Reading a nanobody interface on acylphosphatase

The surface this nanobody covers on a Flavobacteriales acylphosphatase takes in a strand, nearby loops, one helical residue and the tail of the chain. All structures and outcomes here are computed, with each effect judged by comparing modelled interfaces, and none is measured.

Target: MTLNITVKGKVQNVSFRDSSKDKADNLGIRGTVENLENGDVKIIAQGKKAELAQFIEWCKKGPESADVTQVITEEIKDSDFLKNFIVKRW

Starting binder: QVQLQESGGGLVQAGGSLRLSCAASGYTGILKKMGWYRQAPGKEREFVAAITVGGSTNYADSVKGRFTISRDNAKNTVYLQMNSLKPEDTAVYYCAAARNPYADPSYWGQGTQVTVSS

Computed backbone of the complex, before any changes:
Amino acid sequence: MTLNITVKGKVQNVSFRDSSKDKADNLGIRGTVENLENGDVKIIAQGKKAELAQFIEWCKKGPESADVTQVITEEIKDSDFLKNFIVKRW
Amino acid sequence: QVQLQESGGGLVQAGGSLRLSCAASGYTGILKKMGWYRQAPGKEREFVAAITVGGSTNYADSVKGRFTISRDNAKNTVYLQMNSLKPEDTAVYYCAAARNPYADPSYWGQGTQVTVSS
Repeated sequence: MTLNITVKGKVQNVSFRDSSKDKADNLGIRGTVENLENGDVKIIAQGKKAELAQFIEWCKKGPESADVTQVITEEIKDSDFLKNFIVKRW
Repeated sequence: QVQLQESGGGLVQAGGSLRLSCAASGYTGILKKMGWYRQAPGKEREFVAAITVGGSTNYADSVKGRFTISRDNAKNTVYLQMNSLKPEDTAVYYCAAARNPYADPSYWGQGTQVTVSS
């Protein structure tokens, strides 16, 4: 199962990407995380339904320094099996 | 929309130098972050260097001490001075930019070929 997750709020420059990788790795979730121009965090998350549900609940809180105001999820087609969870960064 | 155009690529002997430029158009503000990625045949695109509007820089370990990134904020133009070039530096070099300093690369150029011969 693959989800497109959009995280809104004060979510950039607050270690959200690194914290999400730690959480994803603990849950066996594969995918990517990146910061968008509009201030949102975009996550592609691939894994089992139960673990994805736990990951979404974590995203609603985020790391301590984040202020998450909304989490939007959309199921998308599985195109490739990803090997790990990758933080996209400069 | 932001458009990026690279220039300055070419063929150079190992140990030589090249200077890449990338000019942005279609944006009236100052791009908060600009930088360079490269892609060699059969490899994934990799980070080379980035510079913020404030002048803070970051380099891939493989290019530290040999490459220098700089920018002209008024022209939204970024430069990459590449010295002591090696055959492994051969790649297509892509300009990248973001309007938000915390965003990952959001705008990309079409790339310029750099070829380093032994």

Numbering runs sequentially along each chain, without an antibody scheme. The target's terminal Trp90 sits among binder residues from the framework and all three CDR loops, while CDR3 also reaches the target's Gln12, Asn13, Arg17, Glu34, Asn35 and Glu37. Every mutation is in the binder, and each candidate is built on the running best, initially the starting design.

In CDR3, Ala98 rests on the target's Trp90 and Ser106 on its Glu37. Is A98K+S106R a predicted help to binding, a hindrance, or neither?

Prediction: A large hindrance. No reliable pose emerges. Two long, charged side chains may crowd the site, though their effects cannot be separated.

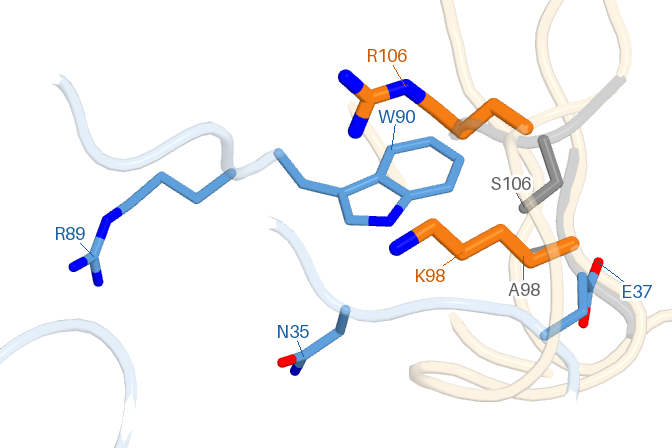
A98K+S106R overlaid on the earlier pose near Glu37 and Trp90, with old side chains gray, new ones orange and target residues blue. Each close-up shows one of several predicted models, with close polar atoms joined by dashes; only those that persist from model to model count as bonds in the text.

CDR3's Asp104 forms a salt bridge with the target's Arg17, touches Glu34 and hydrogen-bonds to the Asn35 backbone. Would swapping the running best for D104E improve predicted binding?

Prediction: Yes, an improvement, and D104E is carried forward. Glu104 keeps the backbone-to-backbone bond with Asn35 but trades the other contacts for packing on the target's Lys88. Binder residues Lys33 and Tyr102 gain hydrogen bonds to Trp90 and Asn13, and Ala103 meets target Leu36. The longer side chain may let the loop settle better, outweighing the lost salt bridge.

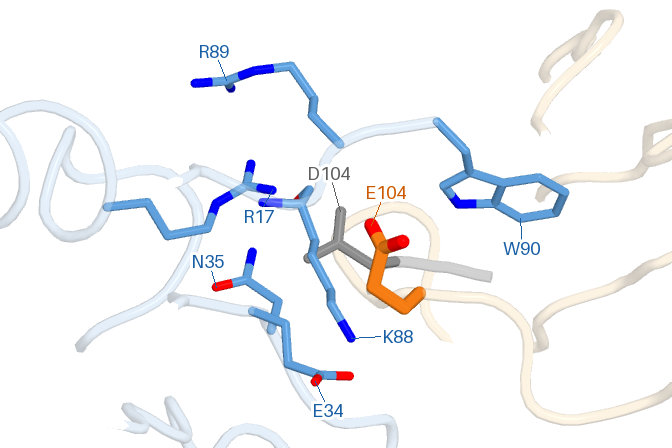
D104E with the target's Arg17, Asn35 and Lys88.

Gly35 in CDR1 grazes the target's Trp90, and Ala98 now only brushes Trp90 and Glu37. Is G35F+A98G modelled to bind more tightly or more loosely than the running best?

Prediction: Far more loosely. The complex cannot be placed with confidence. Phenylalanine may take space that Trp90 needs, or glycine may slacken CDR3.

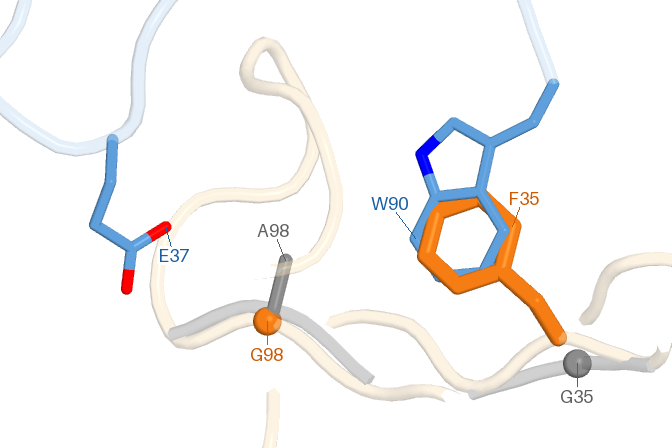
G35F+A98G overlaid on the earlier pose beside the target's Glu37 and Trp90.

CDR3's Tyr107 makes only glancing contact with the target's Glu37, as Ala98 does with Glu37 and Trp90. Is A98W+Y107R predicted to strengthen or weaken binding?

Prediction: To weaken it greatly. No dependable pose is found. Light contact need not mean spare room for a tryptophan, although the arginine could also be responsible.

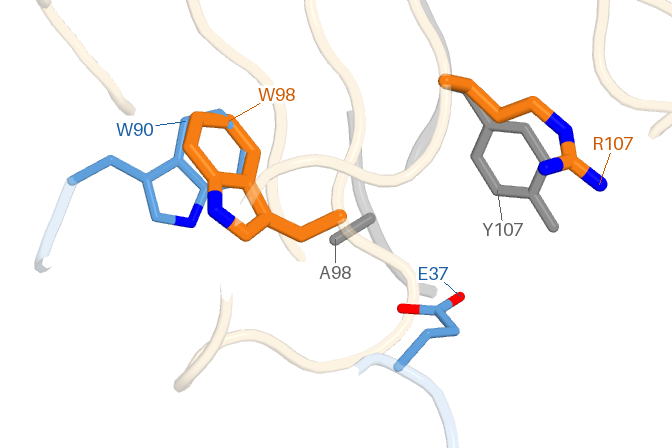
A98W+Y107R overlaid on the earlier pose beside the target's Glu37 and Trp90.

Ala50 in CDR2 lies against the target's Trp90. Does A50T show enhanced predicted affinity over the running best?

Prediction: No, diminished. Thr50 still touches Trp90, and the binder's Glu104 gains contact with target Arg89, so the contacts do not explain the decline. Perhaps a branched, polar group suits the ring less well than a methyl.

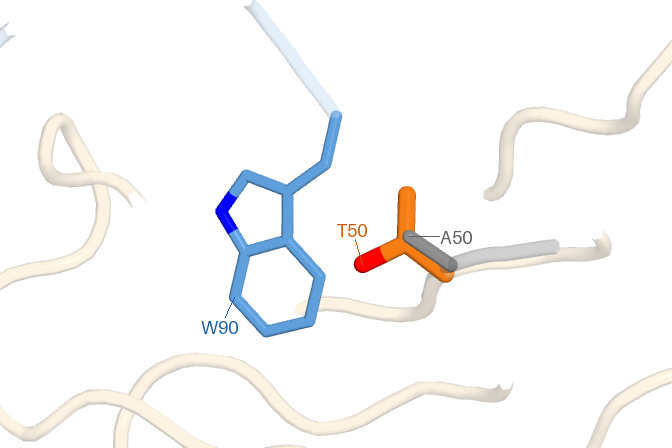
A50T beside the target's Trp90.

Return to Ala98 and Tyr107, at the fringes of the target's Trp90 and Glu37. What is your verdict on A98F+Y107R: a predicted help, a hindrance, or neither?

Prediction: A severe hindrance. Again the pose is uncertain. Both aromatic substitutions at 98 come with Y107R, so ring size remains only a suspect.

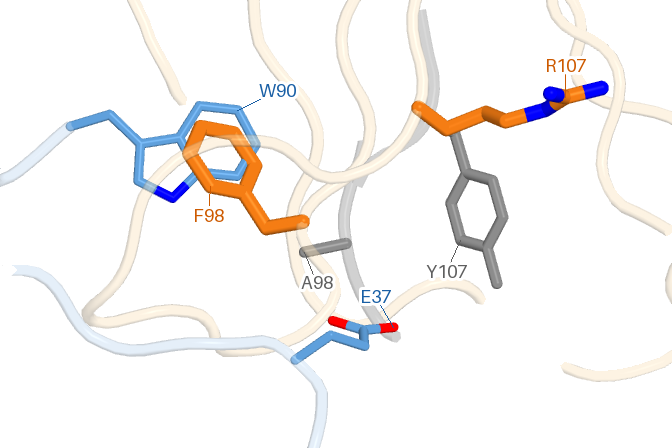
A98F+Y107R overlaid on the earlier pose near the target's Glu37 and Trp90.

CDR1's Lys33 lies along the target's Trp90 and hydrogen-bonds to its backbone. Would moving to K33F improve our modelled hold on the target?

Prediction: No, a major setback. No convincing pose remains. Lysine offers a flexible hydrocarbon stem and a hydrogen-bonding tip, and a rigid phenyl ring probably cannot replace that combination.

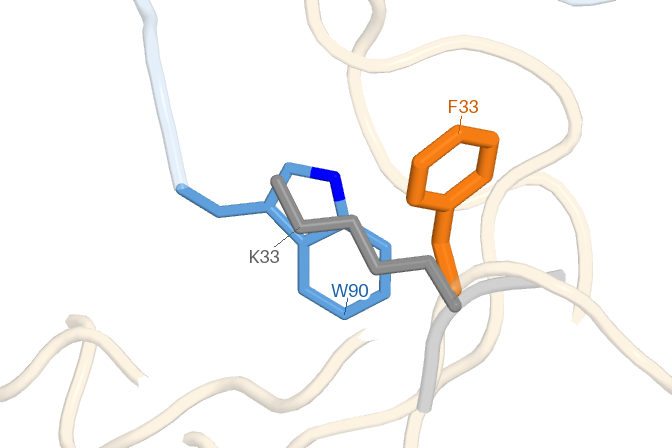
K33F overlaid on the earlier pose beside the target's Trp90.

The binder's Ala50 touches the target's Trp90, while Glu104 pairs backbones with Asn35 and leans on Lys88. Should we expect A50G+E104N to bind more tightly or more loosely?

Prediction: Much more loosely. Gly50 has no stable target contact, and the binder's Lys33 loses its bond to Trp90. Asn104 keeps its predecessor's contacts, touches Glu34 and adds hydrogen bonds to the backbones of Asn35, Lys88 and Arg89. These apparently cannot offset a missing methyl, a missing charge, or both.

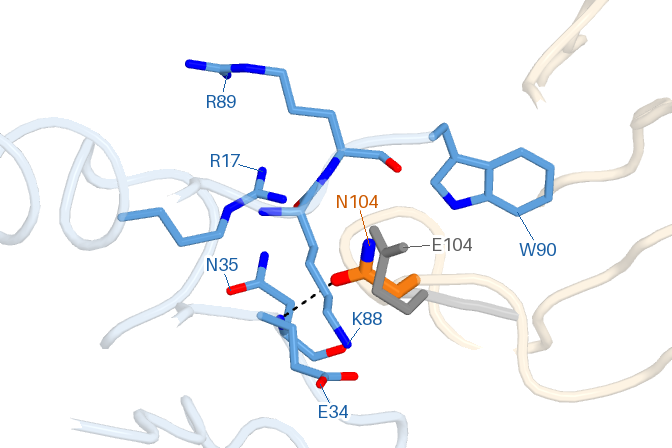
E104N with the target's Glu34, Asn35, Lys88 and Arg89.

CDR3's Tyr102 covers the target's Gln12 and Asn13, hydrogen-bonds to Asn13, and reaches Asn35 through its own backbone. Is Y102G predicted to strengthen or weaken binding?

Prediction: To weaken it sharply. Only the bond to Asn35 survives, and the binder's Asn100 loses some of its contacts with target Glu37. The ring seems both to cover the target loop and to steady CDR3.

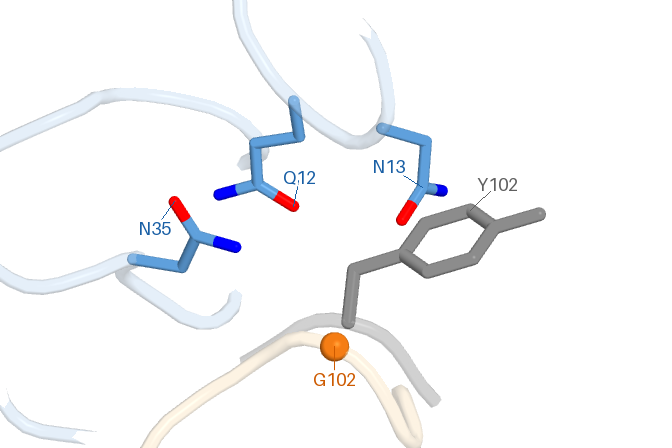
Y102G with the target's Gln12, Asn13 and Asn35.

The binder's Gly35 has no side chain and scarcely meets the target's Trp90. Does G35R enhance computed affinity?

Prediction: No, it is greatly diminished. The binder finds no trustworthy placement. This mutation stands alone, so it supports the idea that glycine leaves room for Trp90.

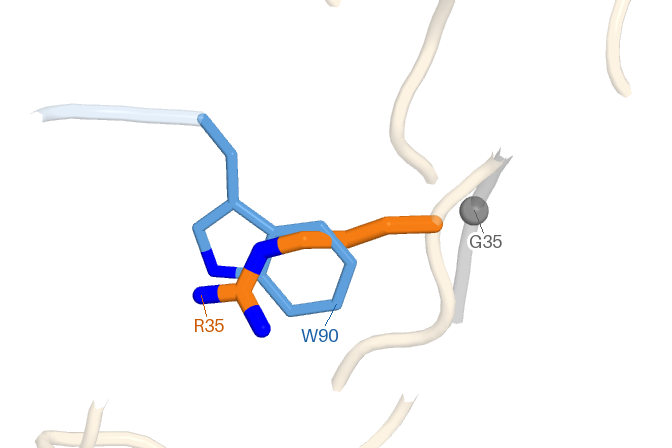
G35R overlaid on the earlier pose beside the target's Trp90.

CDR3's Ala103 touches the target's Leu36 and bonds through its backbone to Trp90, the residue Gly35 grazes. Would you call G35L+A103V a predicted help, a hindrance, or neither?

Prediction: A large hindrance. The pose is unresolved. Crowding at 35 would fit all the substitutions there, leaving valine's own effect unknown.

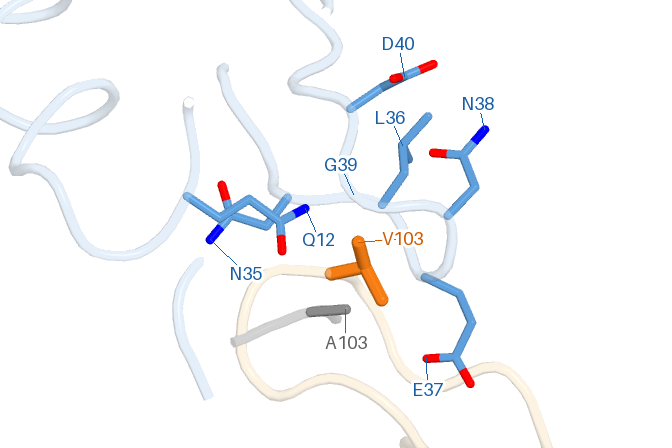
A103V overlaid on the earlier pose near the target's Asn35, Leu36 and Glu37.

CDR3's Asn100 hydrogen-bonds to the target's Gln12 and the backbones of Leu36 and Glu37, and also rests on Glu37. Would swapping in N100Y improve predicted binding?

Prediction: No, a serious setback. No firm pose appears. A compact amide can donate and accept hydrogen bonds at close range, an arrangement tyrosine probably cannot reproduce.

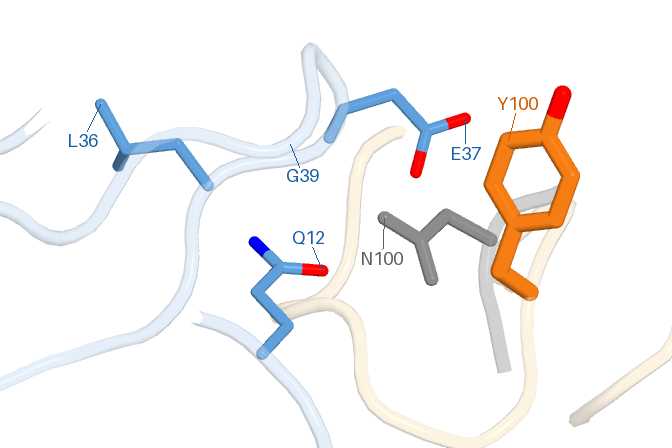
N100Y overlaid on the earlier pose near the target's Gln12, Leu36 and Glu37.

The binder's Tyr102 lies over the target's Gln12 and Asn13, and neighboring Ala103 meets Leu36. Is Y102S+A103L modelled to bind more tightly or more loosely?

Prediction: Far more loosely. The model settles on no clear arrangement. Losing the ring may be enough, as with glycine at 102, though leucine could add crowding.

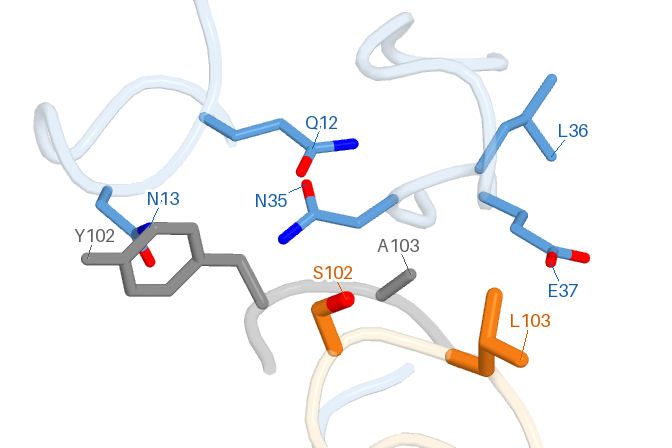
Y102S+A103L with the target's Gln12, Asn13 and Leu36.

Ala98 still only skims the target's Trp90 and Glu37, and Tyr107 skims Glu37. Is A98V+Y107L predicted to strengthen or weaken binding?

Prediction: To strengthen it, and both mutations join the running best. Val98 packs against Trp90, while Leu107 makes no consistent target contact. The binder's Arg99 gains packing on Glu37, and Glu104 now touches Arg89 and bonds to the Trp90 backbone. Valine plausibly fills a gap too small for the larger residues tried there, but neither mutation is tested alone.

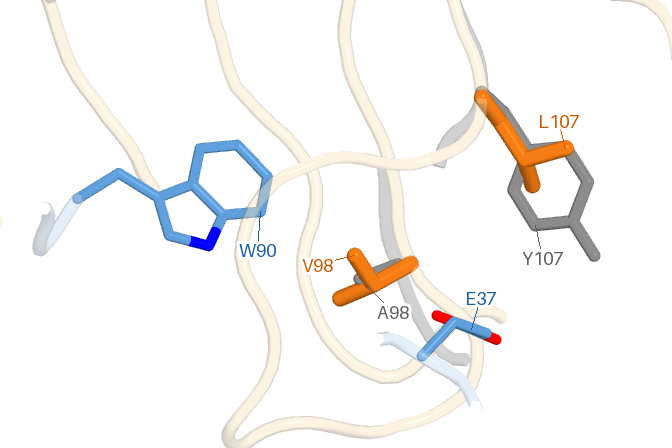
A98V+Y107L beside the target's Glu37 and Trp90.

CDR3's Pro105 presses against the target's Trp90. Does P105V show higher predicted affinity than the running best?

Prediction: No, much lower. No credible pose results. Valine is similar in size and also nonpolar, which suggests that proline's ring shape or its restraint on the backbone matters.

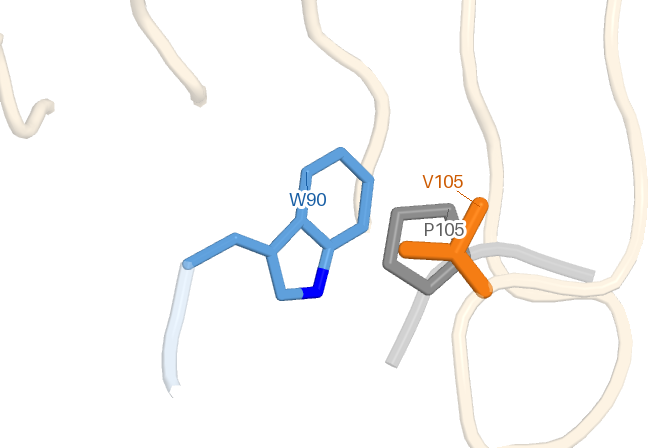
P105V overlaid on the earlier pose beside the target's Trp90.

At the base of CDR3, Ala96 sits against the target's Trp90, and Ala97 hardly reaches it. Is A96H+A97W an expected help to binding, a hindrance, or neither?

Prediction: A major hindrance. The placement becomes unreliable. Either new ring might obstruct Trp90 or distort the base of the loop.

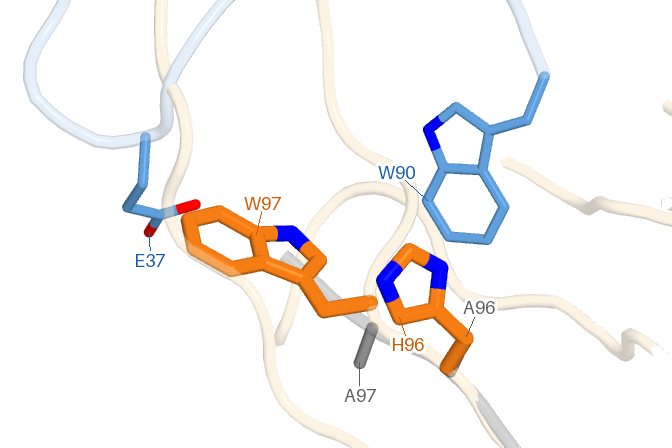
A96H+A97W overlaid on the earlier pose near the target's Glu37 and Trp90.

The binder's Lys33 and Pro105 both flank the target's Trp90, with lysine also bonding to its backbone. Would adopting K33N+P105Y improve predicted binding?

Prediction: No, a large setback. No pose can be trusted. Asparagine may lack lysine's reach and tyrosine lacks proline's constraint, so either could contribute.

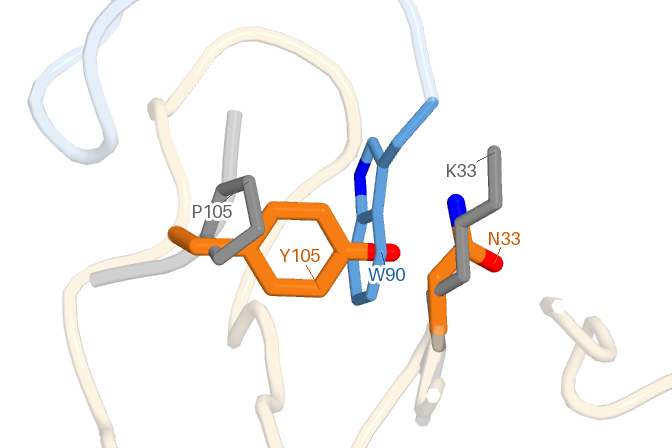
K33N+P105Y overlaid on the earlier pose beside the target's Trp90.

The best design overall carries A98V+D104E+Y107L. It has a confidently modelled interface and is predicted to bind far better than the start.

Final binder: QVQLQESGGGLVQAGGSLRLSCAASGYTGILKKMGWYRQAPGKEREFVAAITVGGSTNYADSVKGRFTISRDNAKNTVYLQMNSLKPEDTAVYYCAAVRNPYAEPSLWGQGTQVTVSS

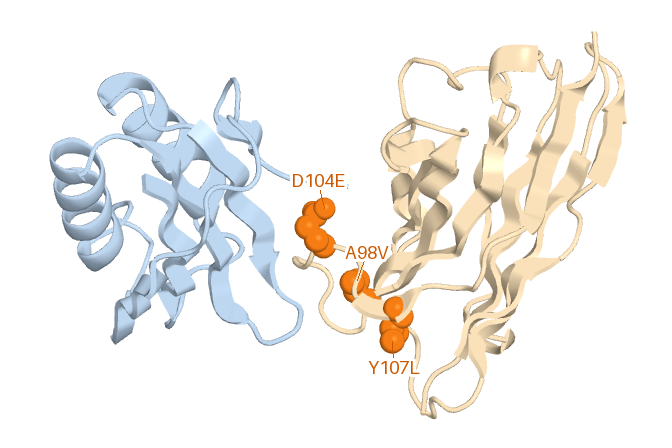
The final complex, with the target pale blue, the binder pale orange and the mutated side chains as orange spheres.

What does this target want from a binder? The predictions favor a close-fitting pocket for its Trp90, lined by the binder's Lys33, Tyr37, Phe47, Ala50, Ala96, Val98 and Pro105. They favor glycine at 35, alanine at 50, proline at 105, lysine's reach at 33, and a modest hydrophobic side chain at 98, seen together with leucine at 107.

Along CDR3, they favor Asn100's compact amide, Tyr102's ring over the target's Gln12 and Asn13, and a long acidic Glu104 beside the target's tail. The binder's Arg99 and Ser106 hold Glu37 with a salt bridge and hydrogen bonds, and Ala103 rests on Leu36. The predictions discourage adding bulk around Trp90, removing the ring at 102, or assuming that more contacts mean a better fit.